Side-chain swaps in a minibinder for a Butyrivibrio HEPN domain protein

The target is a HEPN domain-containing protein from Butyrivibrio.

Target sequence: MKKNGFCTFYKNLYFGKTVKRHSLVKWKLYHGSGQFTIFCLVRAMNENDQLEIIHSAFLKQAYYREHPAYIYGIAGSYEEALDMVVDISNRACEAGMEGQLIEYLDKNA

Starting binder: SPVADSLYSIMKEFVEENTGYGVRKKVFEIADRMSDEEFDKLLSMVANGASVSAVKAYVASFFN

Computed backbone of the complex, before any changes:
């Protein structure tokens, strides 16, 4: 059975305000289909456990079939992705978890 | 996701039957023509066990 998606999604997935058609966007990302304006907030691959912003086109790489990306957020531009990271950072700070973005997100899963 | 995998497989089969080429790109092009409600309905059909024929008939209305 060879049913490997290229990614999985955070339960409380963040969507940028400009992102429409949420089900379709997720379905395309799952199948590694890059979408011109779509950027993803993903869990960093190393032990630093930080958010990375990648363009959705990077998901088509064979690497992600072996190591599915874990997506916390979907934005309609790089600028919107940056704004989303800032918002998450502010929320983490308010919760007493400054600089602990992944830990904050996973706690609130 | 079984539903996500099944839908892709059905759409791939439909496109192969009707074009012969560019299957993956055409699959996503057809889906791009659908509204949120139409795409959610399509996912629901697959999740509820609709026949391959029924799913293909629905997909066909967005193909051209």

All structures here, and the effects of the swaps inferred from them, are computed rather than measured.

Trial 1 swaps binder Asp5 to Gln and Ala31 to Phe. Recognition of the target is predicted to deteriorate sharply. In the starting design, Asp5 lies against target Tyr30 and hydrogen bonds to it, while the Ala31 backbone bonds to target Arg21. The variant cannot be placed reliably, so the lost charge, the added bulk or both may be responsible.

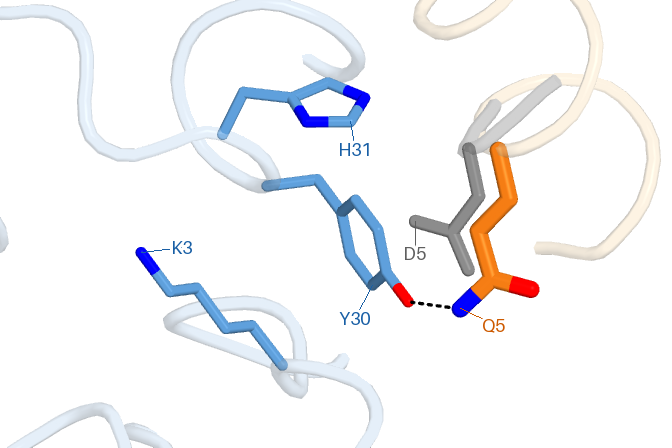
Binder Asp5 to Gln, with the old side chain gray, the new one orange, and target Lys3, Tyr30 and His31 blue. Each close-up shows one of several predicted models, with close polar atoms joined by dashes; a bond that most other predictions lack is treated as absent in the text.

Trial 2, binder Ser1 to Phe with Ala31 to Leu, gives a large loss of predicted affinity against the start. The original residues hydrogen bond through their backbones, to target Tyr30 and Arg21 respectively, and no dependable complex emerges with the larger ones. Two setbacks now involve enlarging position 31, though neither tests it alone.

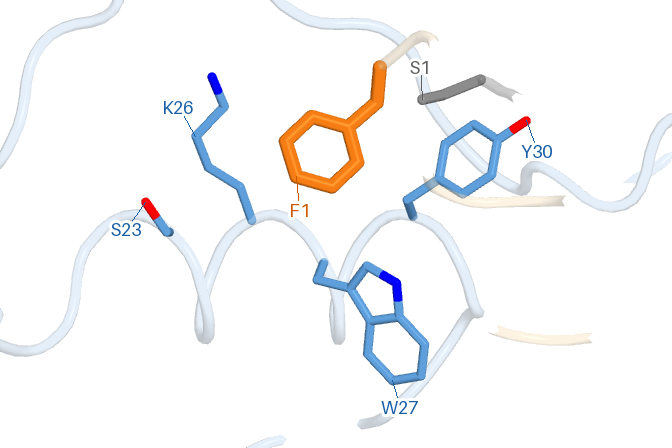
Binder Ser1 to Phe, with target Ser23, Lys26, Trp27 and Tyr30.

In trial 3, with binder Phe28 to Leu and Asp32 to Tyr, modelled binding is far weaker than at the start. Phe28 sits against target Trp27, Lys28, His31 and Ser33. Asp32 forms a salt bridge with target Lys28, and its backbone bonds to target Arg21. The new contacts are uncertain, but Leu offers less surface and Tyr lacks the negative charge, so either could hurt.

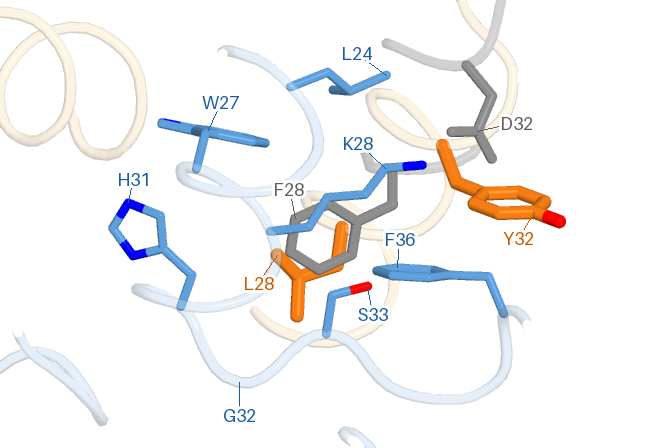
Binder Phe28 to Leu and Asp32 to Tyr, with target residues including Trp27, Lys28, His31 and Ser33.

If the binder takes Met11 to Trp and Asp32 to Tyr, as in trial 4, the complex is expected to form much less readily. Met11, on the first helix, touches target Trp27, where a rigid double ring may fit less easily than a flexible chain. The acid that pairs with target Lys28 is also gone again. Without a trustworthy structure, both explanations remain guesses.

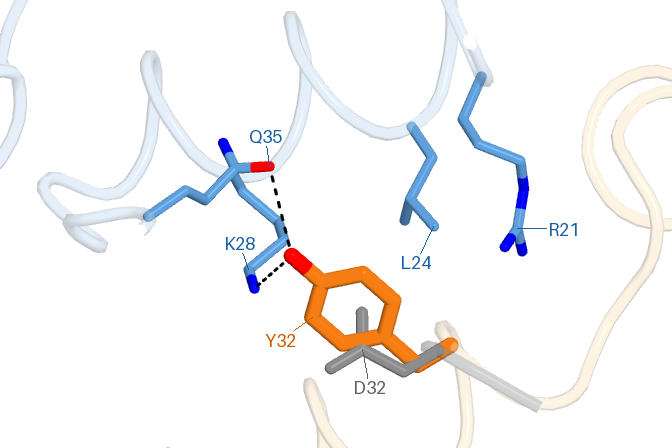
Binder Asp32 to Tyr, with target Arg21, Leu24, Lys28 and Gln35.

Trial 5 changes binder Tyr8 to Phe and Asp36 to Trp. The predicted outcome is a steep decline. Tyr8 rests against target Trp27 and His31, and Asp36 touches target Arg21 and hydrogen bonds to its backbone. The swaps remove a hydroxyl and a carboxylate, but the variant's placement is too uncertain to show which matters.

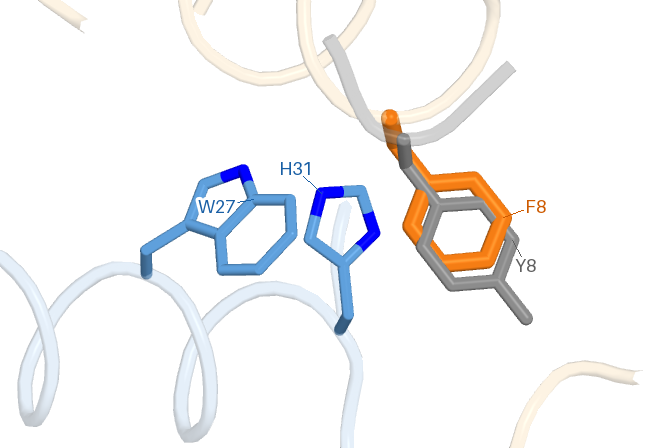
Binder Tyr8 to Phe, with target Trp27 and His31.

For trial 6, binder Arg24 to Trp and Phe28 to Leu, computed binding strength shrinks greatly. Arg24 reaches from the second helix to hydrogen bond with the backbone of target His31 and Gly32. No clear binding mode remains. As in trial 3, losing the broadly contacting Phe28 ring is a plausible cause, although bulky Trp24 could contribute.

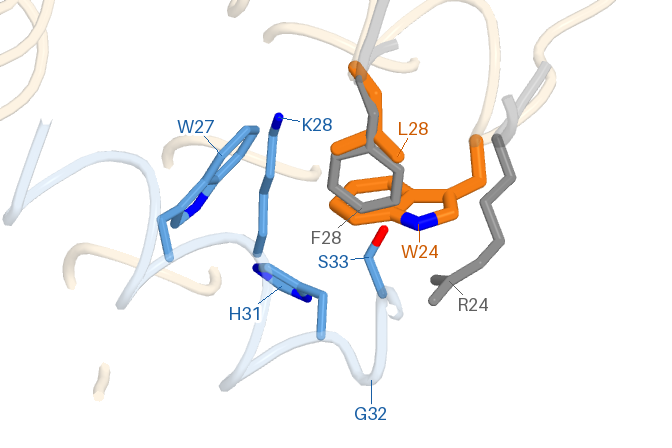
Binder Arg24 to Trp and Phe28 to Leu, with target Trp27, Lys28, His31, Gly32 and Ser33.

Trial 7 swaps only binder Pro2 to Trp, and predicted recognition deteriorates badly. Neither residue, at the beginning of the first helix, holds a steady contact with the target, so the contacts do not explain the result. The starting binder remains the best design so far.

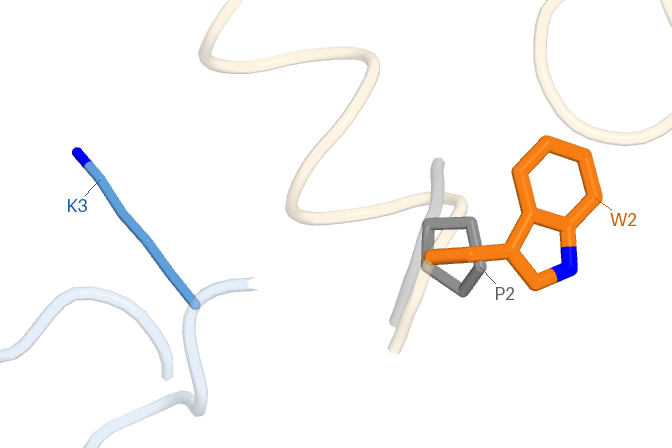
Binder Pro2 to Trp, with target Lys3.

Trial 8, binder Asp40 to Glu, gives a gain in predicted affinity. Asp40, on the third helix, hydrogen bonds to target Ser23. Glu keeps that bond and also settles against the serine, probably because its extra methylene gives the same acidic group more reach. Glu40 is carried forward.

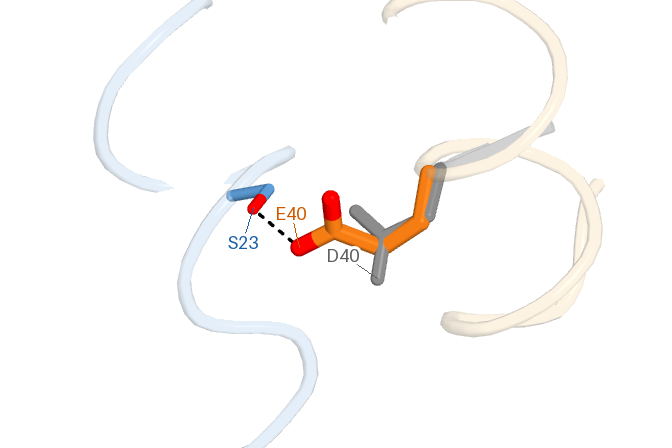
Binder Asp40 to Glu, with target Ser23.

In trial 9, with binder Ala4 to Trp and Tyr21 to Glu, modelled binding is stronger than in the best design so far. Ala4 touches target Tyr30 and uses its backbone to hydrogen bond with target Trp27 and His31. Trp4 preserves those bonds and spreads across target Phe9, Lys26, Trp27 and Tyr30, a largely aromatic patch suited to a broad ring. Elsewhere, binder Arg24 picks up a bond to the target Gly32 backbone, and binder Ser1 stops leaning on target Tyr30. Binder position 21, in a loop, has no stable target contact before or after. Trp4 is thus the likelier cause, though it is not isolated. Both swaps are kept.

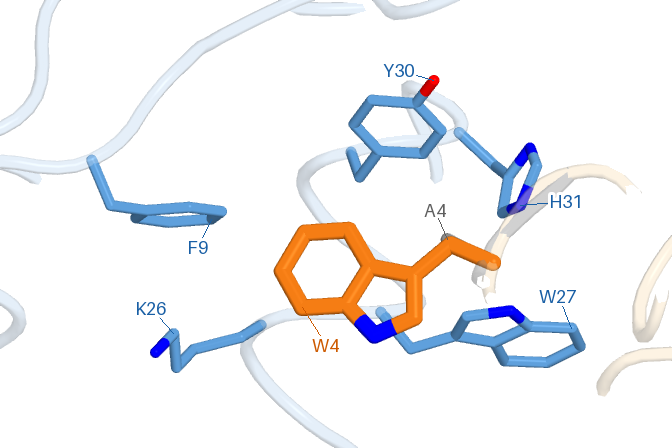
Binder Ala4 to Trp, with target Phe9, Lys26, Trp27, Tyr30 and His31.

If the binder then takes Met34 to Ala, as in trial 10, the complex is expected to form far less readily. Met34 lies between the second and third helices, and its backbone hydrogen bonds to target Arg21. Ala could make the same bond, yet the variant finds no convincing position on the target. The Met side chain may support the shape of the binder's loop.

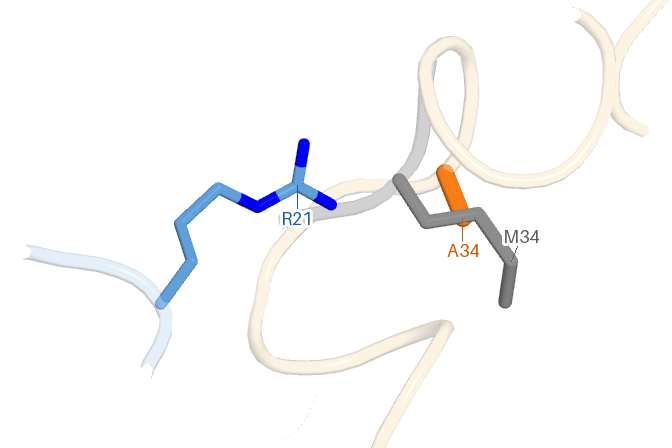
Binder Met34 to Ala, with target Arg21.

Trial 11 changes binder Tyr8 to Glu and Phe39 to Tyr. The result is a large decline in predicted binding. Both original rings touch target Trp27, with Tyr8 also meeting target His31, and Phe39 meeting target Ser23 and Leu24. The new arrangement is unresolved, but a charge or an added hydroxyl could be costly to bury there.

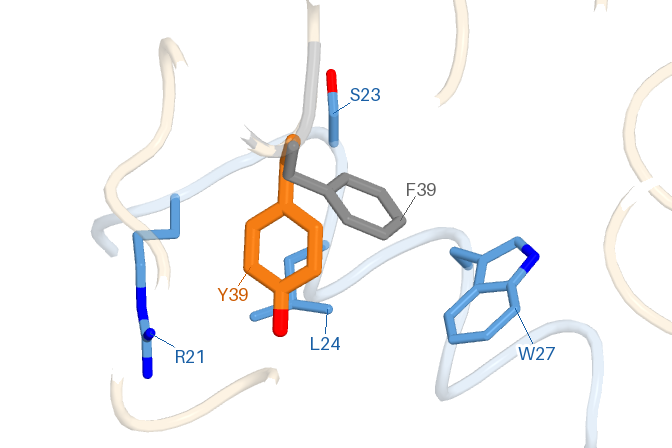
Binder Phe39 to Tyr, overlaid on the earlier design's pose, with target Arg21, Ser23, Leu24 and Trp27.

For trial 12, binder Asp36 to Tyr and Phe39 to Met, computed binding strength falls steeply. The variant loses an acid beside target Arg21 and a ring against target Ser23, Leu24 and Trp27. Either loss could matter, and no reliable picture of the replacement contacts emerges.

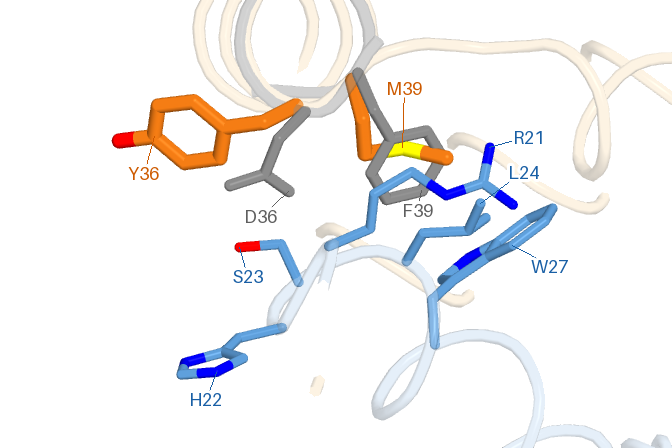
Binder Asp36 to Tyr and Phe39 to Met, overlaid on the earlier design's pose, with target Arg21 through Leu24 and Trp27.

Trial 13 swaps binder Leu7 to Arg and Glu40 to Gln, and recognition is predicted to worsen greatly. Leu7 provides a nonpolar contact with target Trp27, while Glu40 touches and bonds to target Ser23. Gln can still hydrogen bond, making the charge at position 7 the stronger suspect, but the complex is too poorly defined to confirm this.

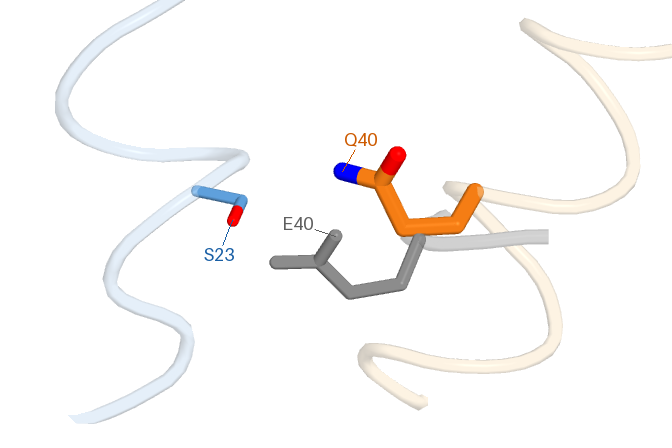
Binder Glu40 to Gln, overlaid on the earlier design's pose, with target Ser23.

Trial 14, binder Pro2 to Glu with Asp36 to Glu, raises predicted affinity. In the best design so far, Asp36 only rests against target Arg21. Glu36 touches target Arg21, His22 and Ser23, and hydrogen bonds to the backbone of target His22, Ser23 and Leu24 and to the Ser23 side chain. These residues begin a helix, where exposed backbone NH groups suit a carboxylate, and the longer acid appears to reach in and cap it. Position 2 still has no lasting target contact, though a contribution from it cannot be excluded. Both swaps are carried forward.

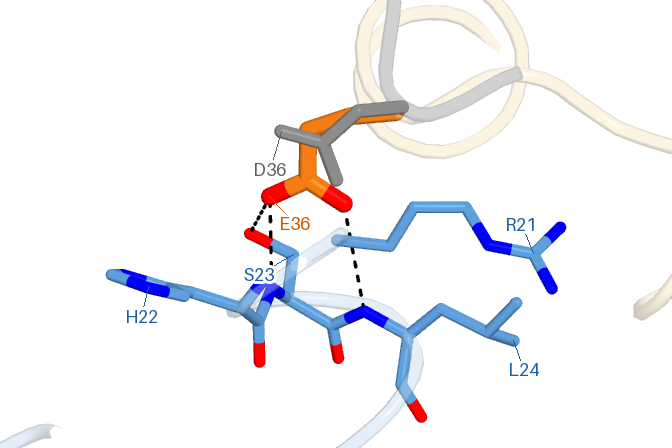
Binder Asp36 to Glu, with target Arg21, His22, Ser23 and Leu24.

In trial 15, with binder Tyr8 to Leu and Phe39 to Leu, modelled binding is much weaker than in the best design so far. Leu8 still meets target Trp27 and His31, and Leu39 still meets target Ser23, Leu24 and Trp27. The binder Ala31 backbone gains a bond to target Arg21. However, binder Arg24 loses its bond to the target Gly32 backbone, and binder Glu36 loses both its packing against target His22 and its bond to the target Leu24 backbone. The leucines may reach the same partners without seating the interface as the rings do.

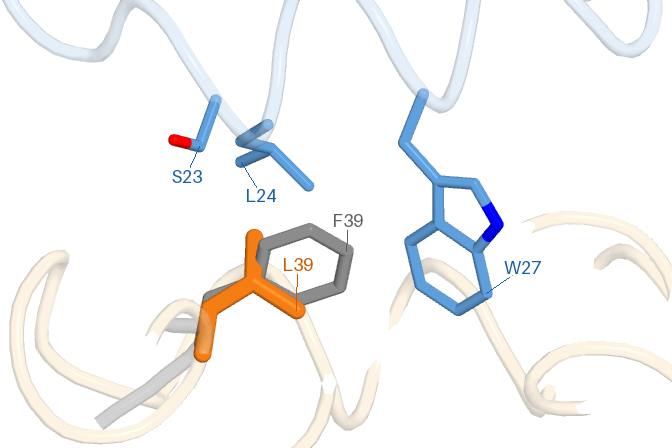
Binder Phe39 to Leu, with target Ser23, Leu24 and Trp27.

If the binder takes Arg24 to Asn and Glu40 to Leu, as in trial 16, the complex is expected to form about as readily. The shorter Asn24 gives up the bonds to the backbone of target His31 and Gly32 and keeps no steady contact. Leu40 trades a hydrogen bond to target Ser23 for packing against it. These bonds seem dispensable here, unless the two swaps offset each other. Neither is kept.

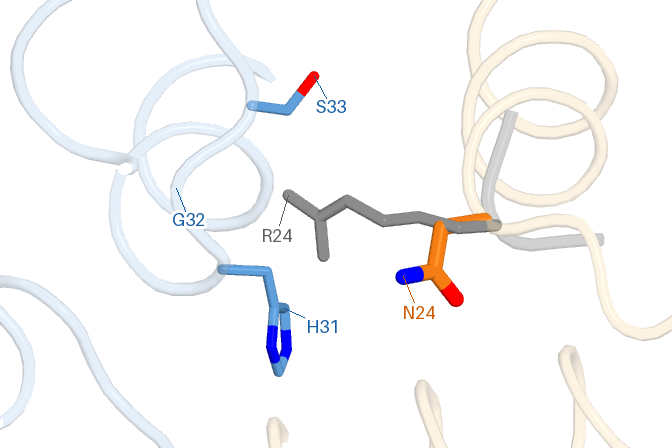
Binder Arg24 to Asn, with target His31, Gly32 and Ser33.

Trial 17 changes binder Glu2 to Tyr and Asp5 to Arg. The predicted outcome is a severe decline. Arg5 touches and hydrogen bonds to target Tyr30 as Asp5 does, and neither residue at position 2 engages the target steadily, so the contacts leave this unexplained. Removing two acids and adding a base may be unfavorable near a lysine-rich target surface.

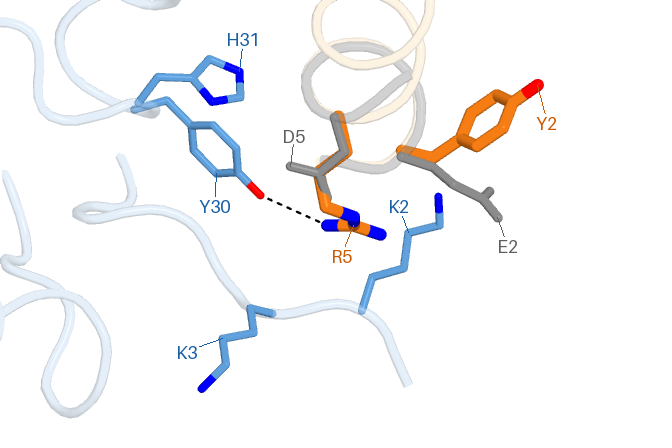
Binder Glu2 to Tyr and Asp5 to Arg, with target Lys2, Lys3, Tyr30 and His31.

The best design overall comes from trial 14 and carries Pro2 to Glu, Ala4 to Trp, Tyr21 to Glu, Asp36 to Glu and Asp40 to Glu. Its interface is confidently modelled, and it is predicted to bind far better than the start.

Final binder: SEVWDSLYSIMKEFVEENTGEGVRKKVFEIADRMSEEEFEKLLSMVANGASVSAVKAYVASFFN

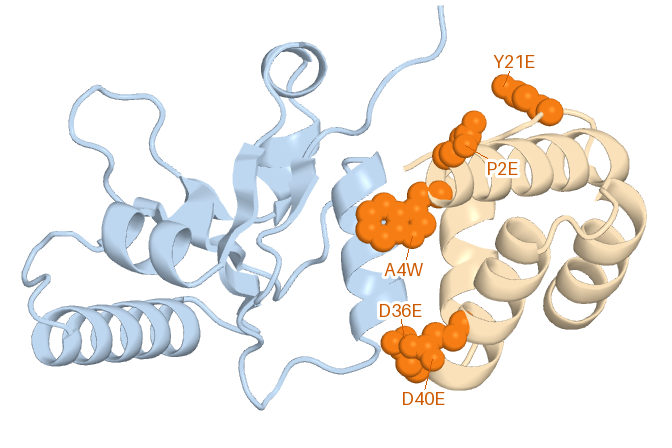
The final complex, with the target pale blue, the binder pale orange, and side chains that differ from the start as orange spheres.

The predictions favor a binder that surrounds target Trp27 with aromatic and nonpolar side chains: rings at Tyr8, Phe28 and Phe39, aliphatic Leu7 and Met11, and Trp4 extending to target Phe9, Lys26 and Tyr30. They also favor acids around this core, with binder Glu36 capping the target helix at His22 through Leu24, Asp32 pairing with target Lys28, and Asp5 beside target Tyr30. Glu is preferred to Asp at binder position 40, although its hydrogen bond and those of binder Arg24 appear negotiable.

The predictions disfavor trimming binder Met34 to Ala or placing Trp at position 2. On the less certain evidence of paired swaps, they also disfavor replacing the rings at binder positions 8, 28 and 39, enlarging Ala31, putting aromatics at 32 or 36, and adding positive charge at 5 or 7.